The starting design is a nanobody modelled against a DUF4440 domain-containing protein from Sphingomonadaceae. It sits across two helical stretches of the target and reaches the edge of a neighbouring strand. All structures and binding effects here come from computation, not measurement.

Target: MSQDFAAQALAMEDRRFRAMAASDIAELNAVLADDLHYTHANGMVEDRAEFIRKITSGERSYRKVTLVGRTVSPQPGFTAIFGQVDVEVMRTAGLLLNRLDYTAIYRDADPRLFAWSAVKVQA

Starting nanobody: QLQLVESGGGLVQAGGSLRLSCTASGSMGLAGWFRQGPGKEREFVASISRSGDYTYYVDSVKGRFTISRDNAKNTLYLQMNSLKSEDTAVYYCAAKDAAVPGGGWHWGKGTRVTVSS

Modelled complex:
């Protein structure tokens, strides 16, 4: 049977958005790659351990991760997803509401999120 | 609204043990213990995933404190061993409501732990 890596990447991303909003640690461990590189819109870069730690400590609490739209770009060995999300997150500094343009990379052999980069959409 | 009630605090000598309990009015998702010492900000102590398979601890309590949960009883526990005067604080239970994805943290009113030398 042929593999549908684009569908695989989309399913993994949907799981991740849901896990972030639910603070579902077991799911986060299942959908984030061991070598994750997660770039937030403010330029802060986190690895897998730090991303999960901030959720488990309550330093960052996602309330909503709402997909606005996305395009899937299958490539040899990986799938890129380019999209836009609305993120509502409570942090120590207060509630943050952002619309983000993002790039996400999912490898065919290990479909957990490998790389994320996002920027704020300016009005 | 998810309600959380802590118990088990008290006065204990350094080197002693206490077990804190937190009973929730419903199912908890991610749950944990925080503490606030005199003149300090509230700080993270430990947390546990809904399944119980993942636990996290602040470095200062690793090896001394154990977090656990009993989902059938909607109860969260903190076993505190080898207590130090630095552990003196009001301890707060906190949890997310498992029925409300994307909801914030719910907090108990706290239970006081005093460690005397």
């Amino acid at each position: 049977m042929s593999q549908d890596f684009a569908a695989q990447a989309l399913a993994m991303e949907d799981r991740r958005f849901r896990a972030m909003a639910a603070s579902d640690i077991a799911e986060l461990n299942a959908v984030l790659a061991d070598d994750l590189h997660y770039t937030h819109a403010n330029g802060m870069v986190e690895d897998r351990a730090e991303f999960i730690r901030k959720i488990t400590s309550g330093e960052r609490s996602y309330r909503k991760v709402t997909l606005v739209g996305r395009t899937v770009s299958p490539q040899p060995g990986f799938t890129a997803i380019f999209g836009q999300v609305d993120v509502e997150v409570m942090r120590t500094a207060g509630l943050l509401l952002n619309r983000l343009d993002y790039t996400a990379i999912y490898r065919d052999a290990d479909p957990r999120l490998f790389a994320w980069s996002a920027v704020k959409v300016q009005a | 609204q998810l309600q959380l009630v802590e118990s088990g605090g008290g006065l204990v000598q350094a080197g002693g043990s206490l077990r804190l309990s937190c009973t929730a009015s419903g199912s908890m998702g991610l749950a944990g213990w925080f503490r606030q010492g005199p003149g300090k900000e509230r700080e993270f102590v430990a947390s546990i995933s809904r399944s119980g398979d993942y636990t996290y601890y602040v470095d200062s309590v690793k090896g001394r404190f154990t977090i656990s949960r009993d989902n059938a009883k909607n109860t969260l526990y903190l076993q505190m061993n080898s207590l130090k005067s630095e552990d003196t604080a009001v301890y707060y239970c906190a949890a997310k409501d498992a029925a409300v994805p994307g909801g914030g943290w719910h907090w108990g009113k706290g239970t006081r732990v005093t460690v005397s030398s």

Numbering runs sequentially along each chain, not by an antibody scheme. The binder's Leu30, Ser49, Tyr54 and Tyr56 gather around target Ile25, while its Phe34 and Phe44 rest on target Ser57 and its Trp105 on target Gly58. Binder Ser47, Lys96 and Gly102 supply hydrogen bonds.

## Mutant 1: S47K

Problem: What happens when S47K swaps a small hydroxyl for a long, positive side chain?

Solution: Predicted binding is sharply reduced. Binder Ser47 hydrogen bonds to the backbone of target Thr56, whereas the lysine mutant has no reliable placement. Lysine is probably too long for such a close approach.

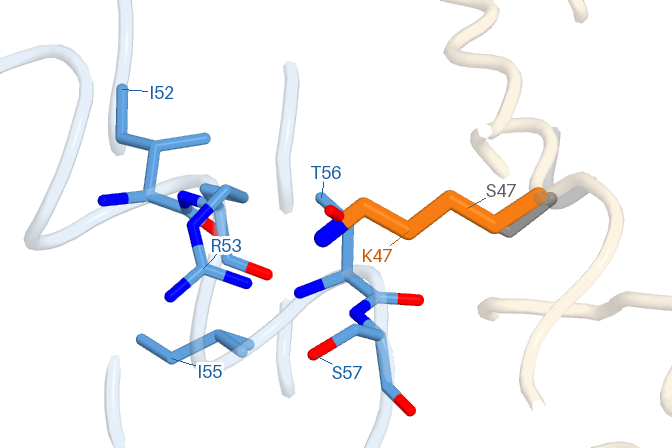
S47K overlaid on the earlier pose, with the old side chain gray, the new one orange and target residues, including Thr56 and Ser57, blue. Dashes in these pictures mark polar contacts in a single prediction; the text follows the consensus of the predictions, so the two can differ.

## Mutant 2: Y56N

Problem: How does Y56N, trading an aromatic ring for a short amide, fare?

Solution: Predicted binding is essentially unchanged. Binder Tyr56 lies against target Ile25, Ile52 and Thr56, while asparagine hydrogen bonds to that threonine instead. The new bond may offset the lost packing. The edit is not kept.

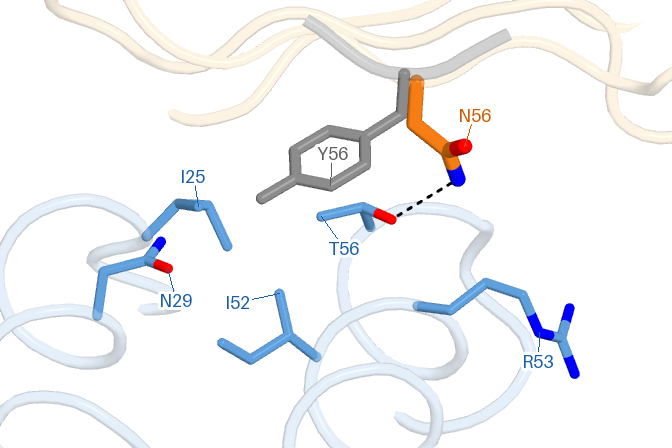
Y56N beside target Ile25, Ile52 and Thr56.

## Mutant 3: G102L

Problem: What does G102L do by adding a branched hydrocarbon to the binder's CDR3 loop?

Solution: The modelled interface deteriorates badly. Gly102 makes a backbone-to-backbone hydrogen bond with target Ala21, and with leucine no convincing complex forms. The loop may need glycine's small size or flexibility here.

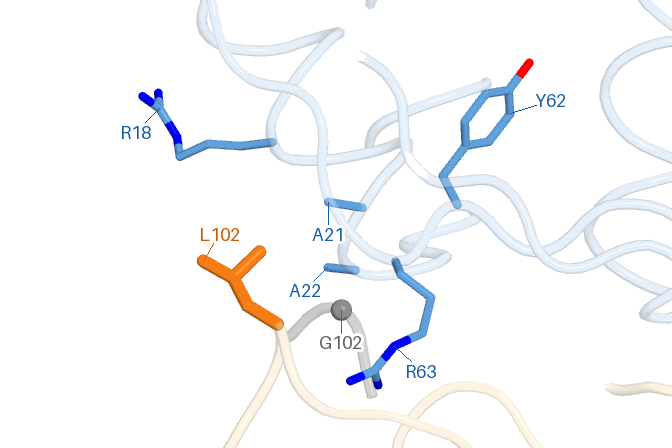
G102L with target Ala21, Ala22, Tyr62 and Arg63.

## Mutant 4: L30F

Problem: L30F keeps the position hydrophobic but makes it aromatic. What follows?

Solution: The predicted effect is strongly negative. Binder Leu30 nestles among target Ser23, Ile25, Ile55 and Thr56, but the mutant's docking is uncertain. A broad, rigid ring probably fits poorly between the two helical stretches.

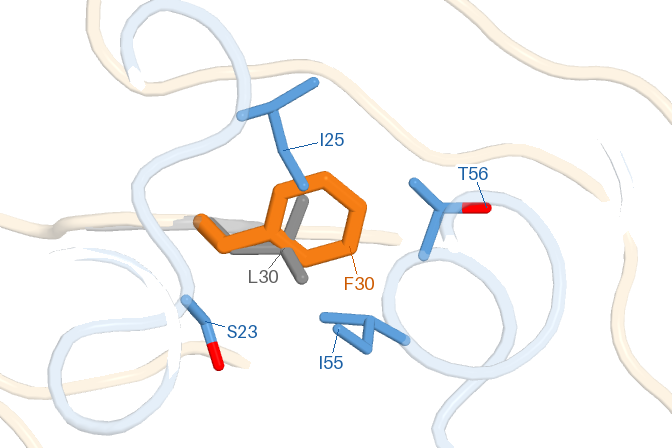
L30F overlaid on the earlier pose, among target Ser23, Ile25, Ile55 and Thr56.

## Mutant 5: G104H

Problem: How does the binder respond when G104H puts an imidazole ring into CDR3?

Solution: It is predicted to bind far more weakly. Gly104 only grazes target Arg63, yet histidine leaves the nanobody without a settled position. So light a contact does not explain the loss, which may reflect crowding or altered loop shape.

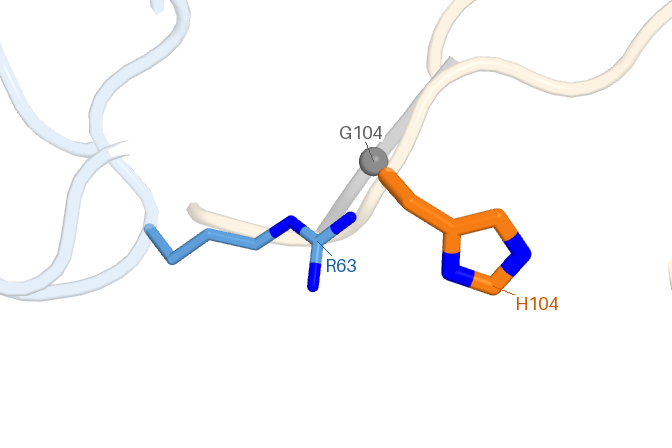
G104H next to target Arg63.

## Mutant 6: L30Q

Problem: What comes of L30Q, which brings a polar side chain of similar bulk?

Solution: The edit is predicted to diminish binding greatly. Leucine's packing against target Ile25 and Ile55 gives way to a poorly defined complex. Burying an amide between those oily side chains is likely costly.

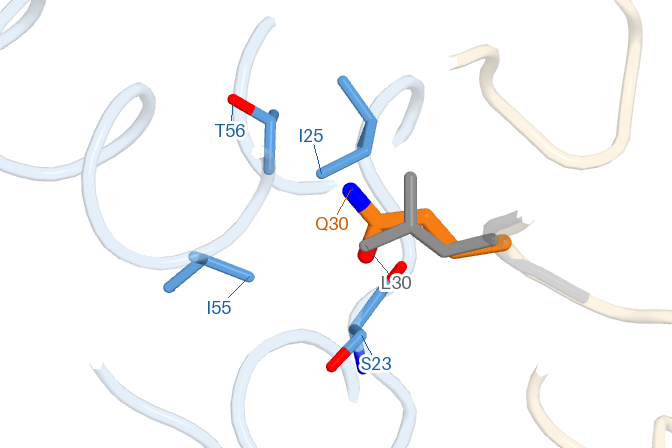
L30Q overlaid on the earlier pose, near target Ile25 and Ile55.

## Mutant 7: A99R

Problem: Does the positive charge that A99R adds to CDR3 matter?

Solution: Predicted binding stays about the same. Neither alanine nor arginine holds a lasting contact with the target, suggesting that the charge sits in solvent. The starting nanobody remains the best design so far.

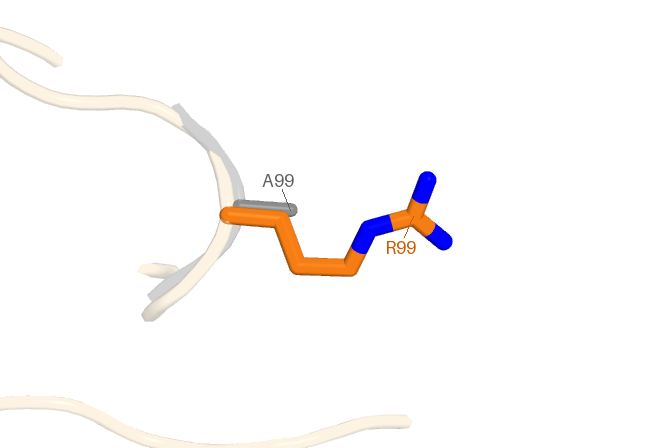
A99R, with no target residue close enough to draw.

## Mutant 8: G102W

Problem: What is the effect of G102W, going from the smallest residue to the largest?

Solution: Predicted binding falls steeply. Where glycine bonds to the backbone of target Ala21, tryptophan yields no dependable arrangement. As with leucine, lack of room or lost backbone freedom is a plausible cause.

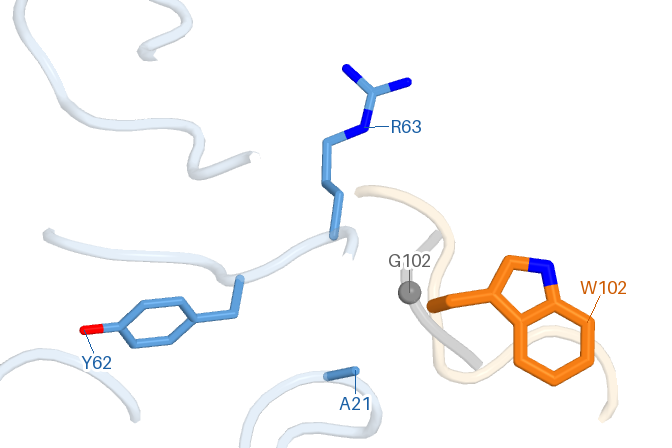
G102W with target Ala21, Tyr62 and Arg63.

## Mutant 9: S47D

Problem: S47D introduces a short, negative side chain. How does it do?

Solution: The modelled interface deteriorates severely. The mutant cannot be placed with confidence, so nothing visibly replaces serine's bond to the backbone of target Thr56. Aspartate is larger, costly to bury and unable to donate a hydrogen bond, any of which could matter.

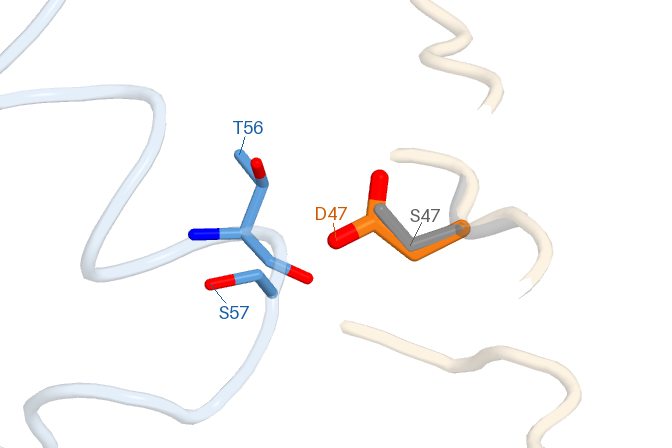
S47D overlaid on the earlier pose, beside target Thr56 and Ser57.

## Mutant 10: V100N

Problem: What happens when V100N turns a hydrophobic CDR3 residue polar?

Solution: Predicted binding is improved. Neither valine nor asparagine steadily touches the target, but contacts shift elsewhere. Binder Lys96 gains a hydrogen bond to the backbone of target Tyr62, and binder Pro101 settles against target Ala22. Meanwhile, binder Leu30 loses contact with target Thr56, and binder Gly102 gives up its bond to target Ala21.

Asparagine accepts backbone shapes that valine disfavors, so it may let the loop reseat itself. V100N is carried forward in the best design so far.

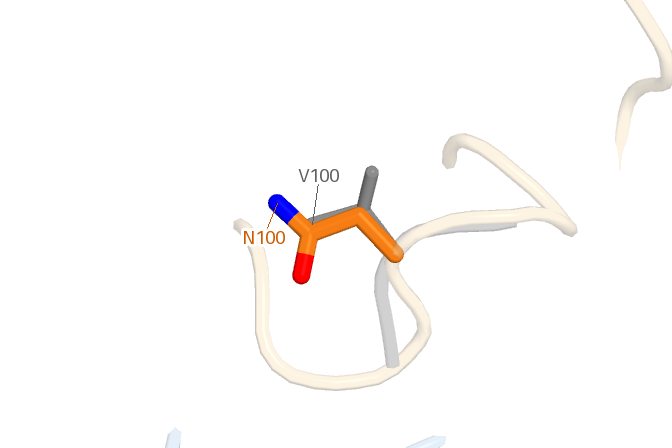
V100N, with no target residue near enough to show.

## Mutant 11: G104F

Problem: With Asn100 in place, how does the loop take a phenyl ring from G104F?

Solution: This mutant is predicted to bind much more weakly than the best design so far. Glycine merely brushes target Arg63. Phenylalanine could in principle stack on that arginine, but no clear binding mode emerges.

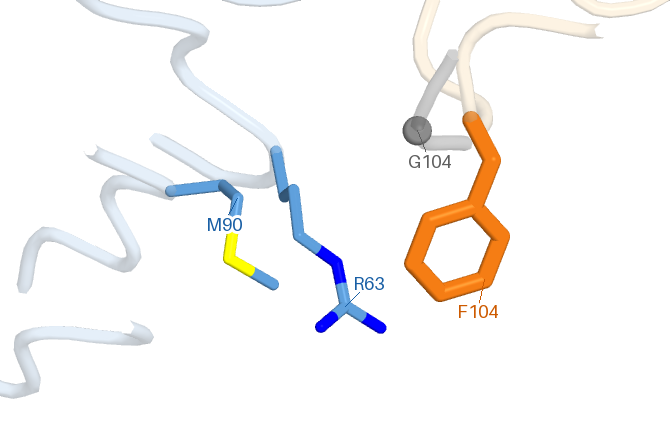
G104F near target Arg63 and Met90.

## Mutant 12: S47N

Problem: What does S47N, exchanging a hydroxyl for a neutral amide, bring?

Solution: The predicted effect is large and negative. Serine's bond to the backbone of target Thr56 gives way to an uncertain docking. Since positive, negative and neutral replacements all fare badly, size looks a likelier common cause than charge.

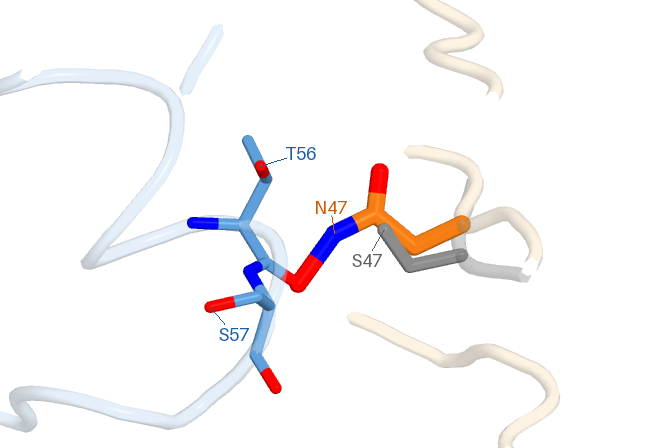
S47N beside target Thr56 and Ser57.

## Mutant 13: G104P

Problem: How does stiffening the CDR3 backbone with G104P play out?

Solution: Predicted binding is greatly reduced. Glycine sits at the fringe of target Arg63, while the proline mutant finds no trustworthy fit. Proline is compact, so backbone geometry may matter here as well as space.

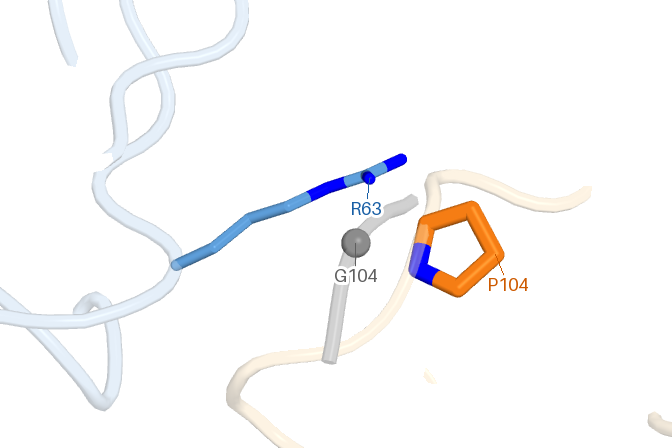
G104P alongside target Arg63.

## Mutant 14: G104Y

Problem: What about G104Y, which supplies a ring tipped with a hydroxyl?

Solution: The modelled interface deteriorates markedly. Glycine's glancing contact with target Arg63 is replaced by an ill-defined complex. Histidine, phenylalanine, proline and tyrosine share this result, consistent with a tight turn or narrow gap that suits glycine.

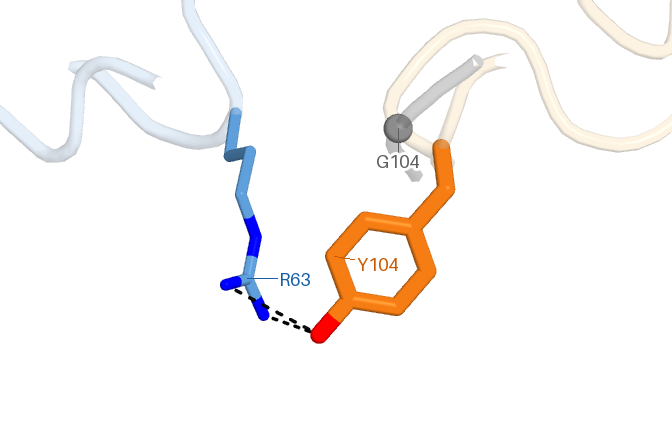
G104Y with target Arg63.

## Mutant 15: Y56F

Problem: Y56F removes a hydroxyl and keeps the ring. What is the result?

Solution: The edit is predicted to boost binding. Binder Phe56 rests on target Ile25 and Thr56, just as tyrosine does in the V100N design, so the contacts do not explain the gain. Perhaps a plain ring is cheaper to bury against this largely nonpolar patch. V100N/Y56F becomes the best design so far.

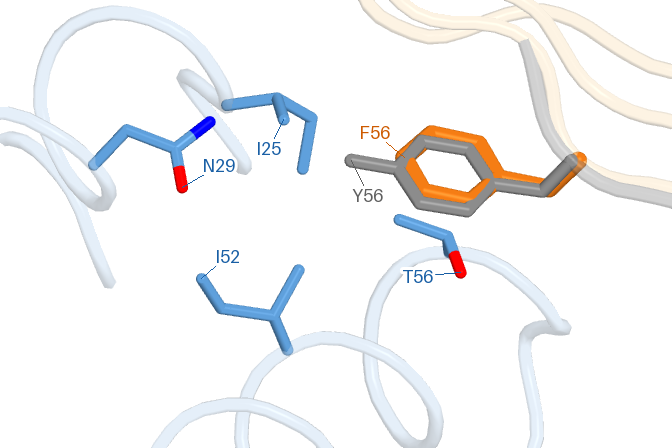
Y56F among target Ile25, Asn29, Ile52 and Thr56.

## Mutant 16: A99S

Problem: What does adding a hydroxyl to CDR3 through A99S do?

Solution: The predicted effect is roughly neutral. Serine, like alanine and arginine before it, makes no persistent contact with the target. The edit is not carried forward.

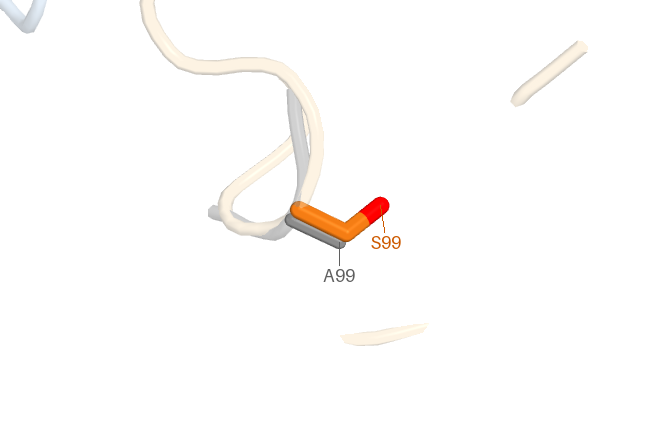
A99S, with no target residue within drawing range.

## The final design

The best design overall is Y56F/V100N. It is predicted to bind much more tightly than the start, though confidence in its modelled interface is moderate.

Final nanobody: QLQLVESGGGLVQAGGSLRLSCTASGSMGLAGWFRQGPGKEREFVASISRSGDYTFYVDSVKGRFTISRDNAKNTLYLQMNSLKSEDTAVYYCAAKDAANPGGGWHWGKGTRVTVSS

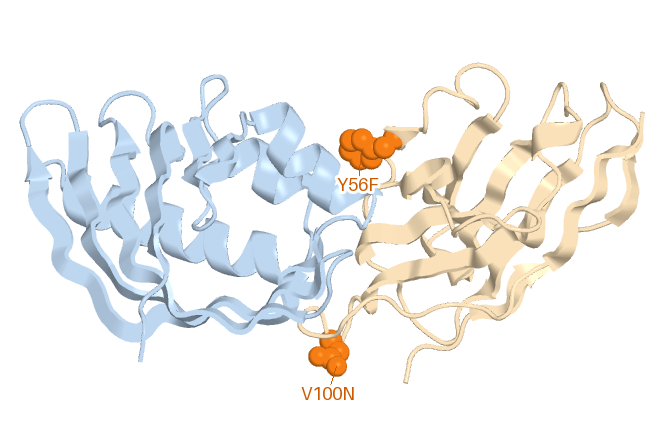
The final complex, with the target pale blue, the binder pale orange and the Y56F/V100N side chains as orange spheres.

## What this target wants

The predictions favor a snug, mostly hydrophobic cover over target Ile25, formed by binder Leu30, Ser49, Tyr54 and Phe56. Leucine is preferred to an aromatic ring or an amide at binder position 30, and phenylalanine to tyrosine at 56. Nearby, the small binder Ser47 bonds to the backbone of target Thr56, while the rings of binder Phe34 and Phe44 cover target Ser57.

In the final CDR3, Lys96 hydrogen bonds to target Ser23 and the backbones of target Ala21 and Tyr62. Binder Pro101 meets target Ala22, and binder Trp105 lies on target Gly58 while bonding to target Ser61. The predictions prefer asparagine to valine at binder position 100, apparently indirectly, and tolerate alanine, arginine or serine at 99. They argue against enlarging binder Ser47 or replacing binder Gly102 or Gly104, even where the glycine hardly reaches the target.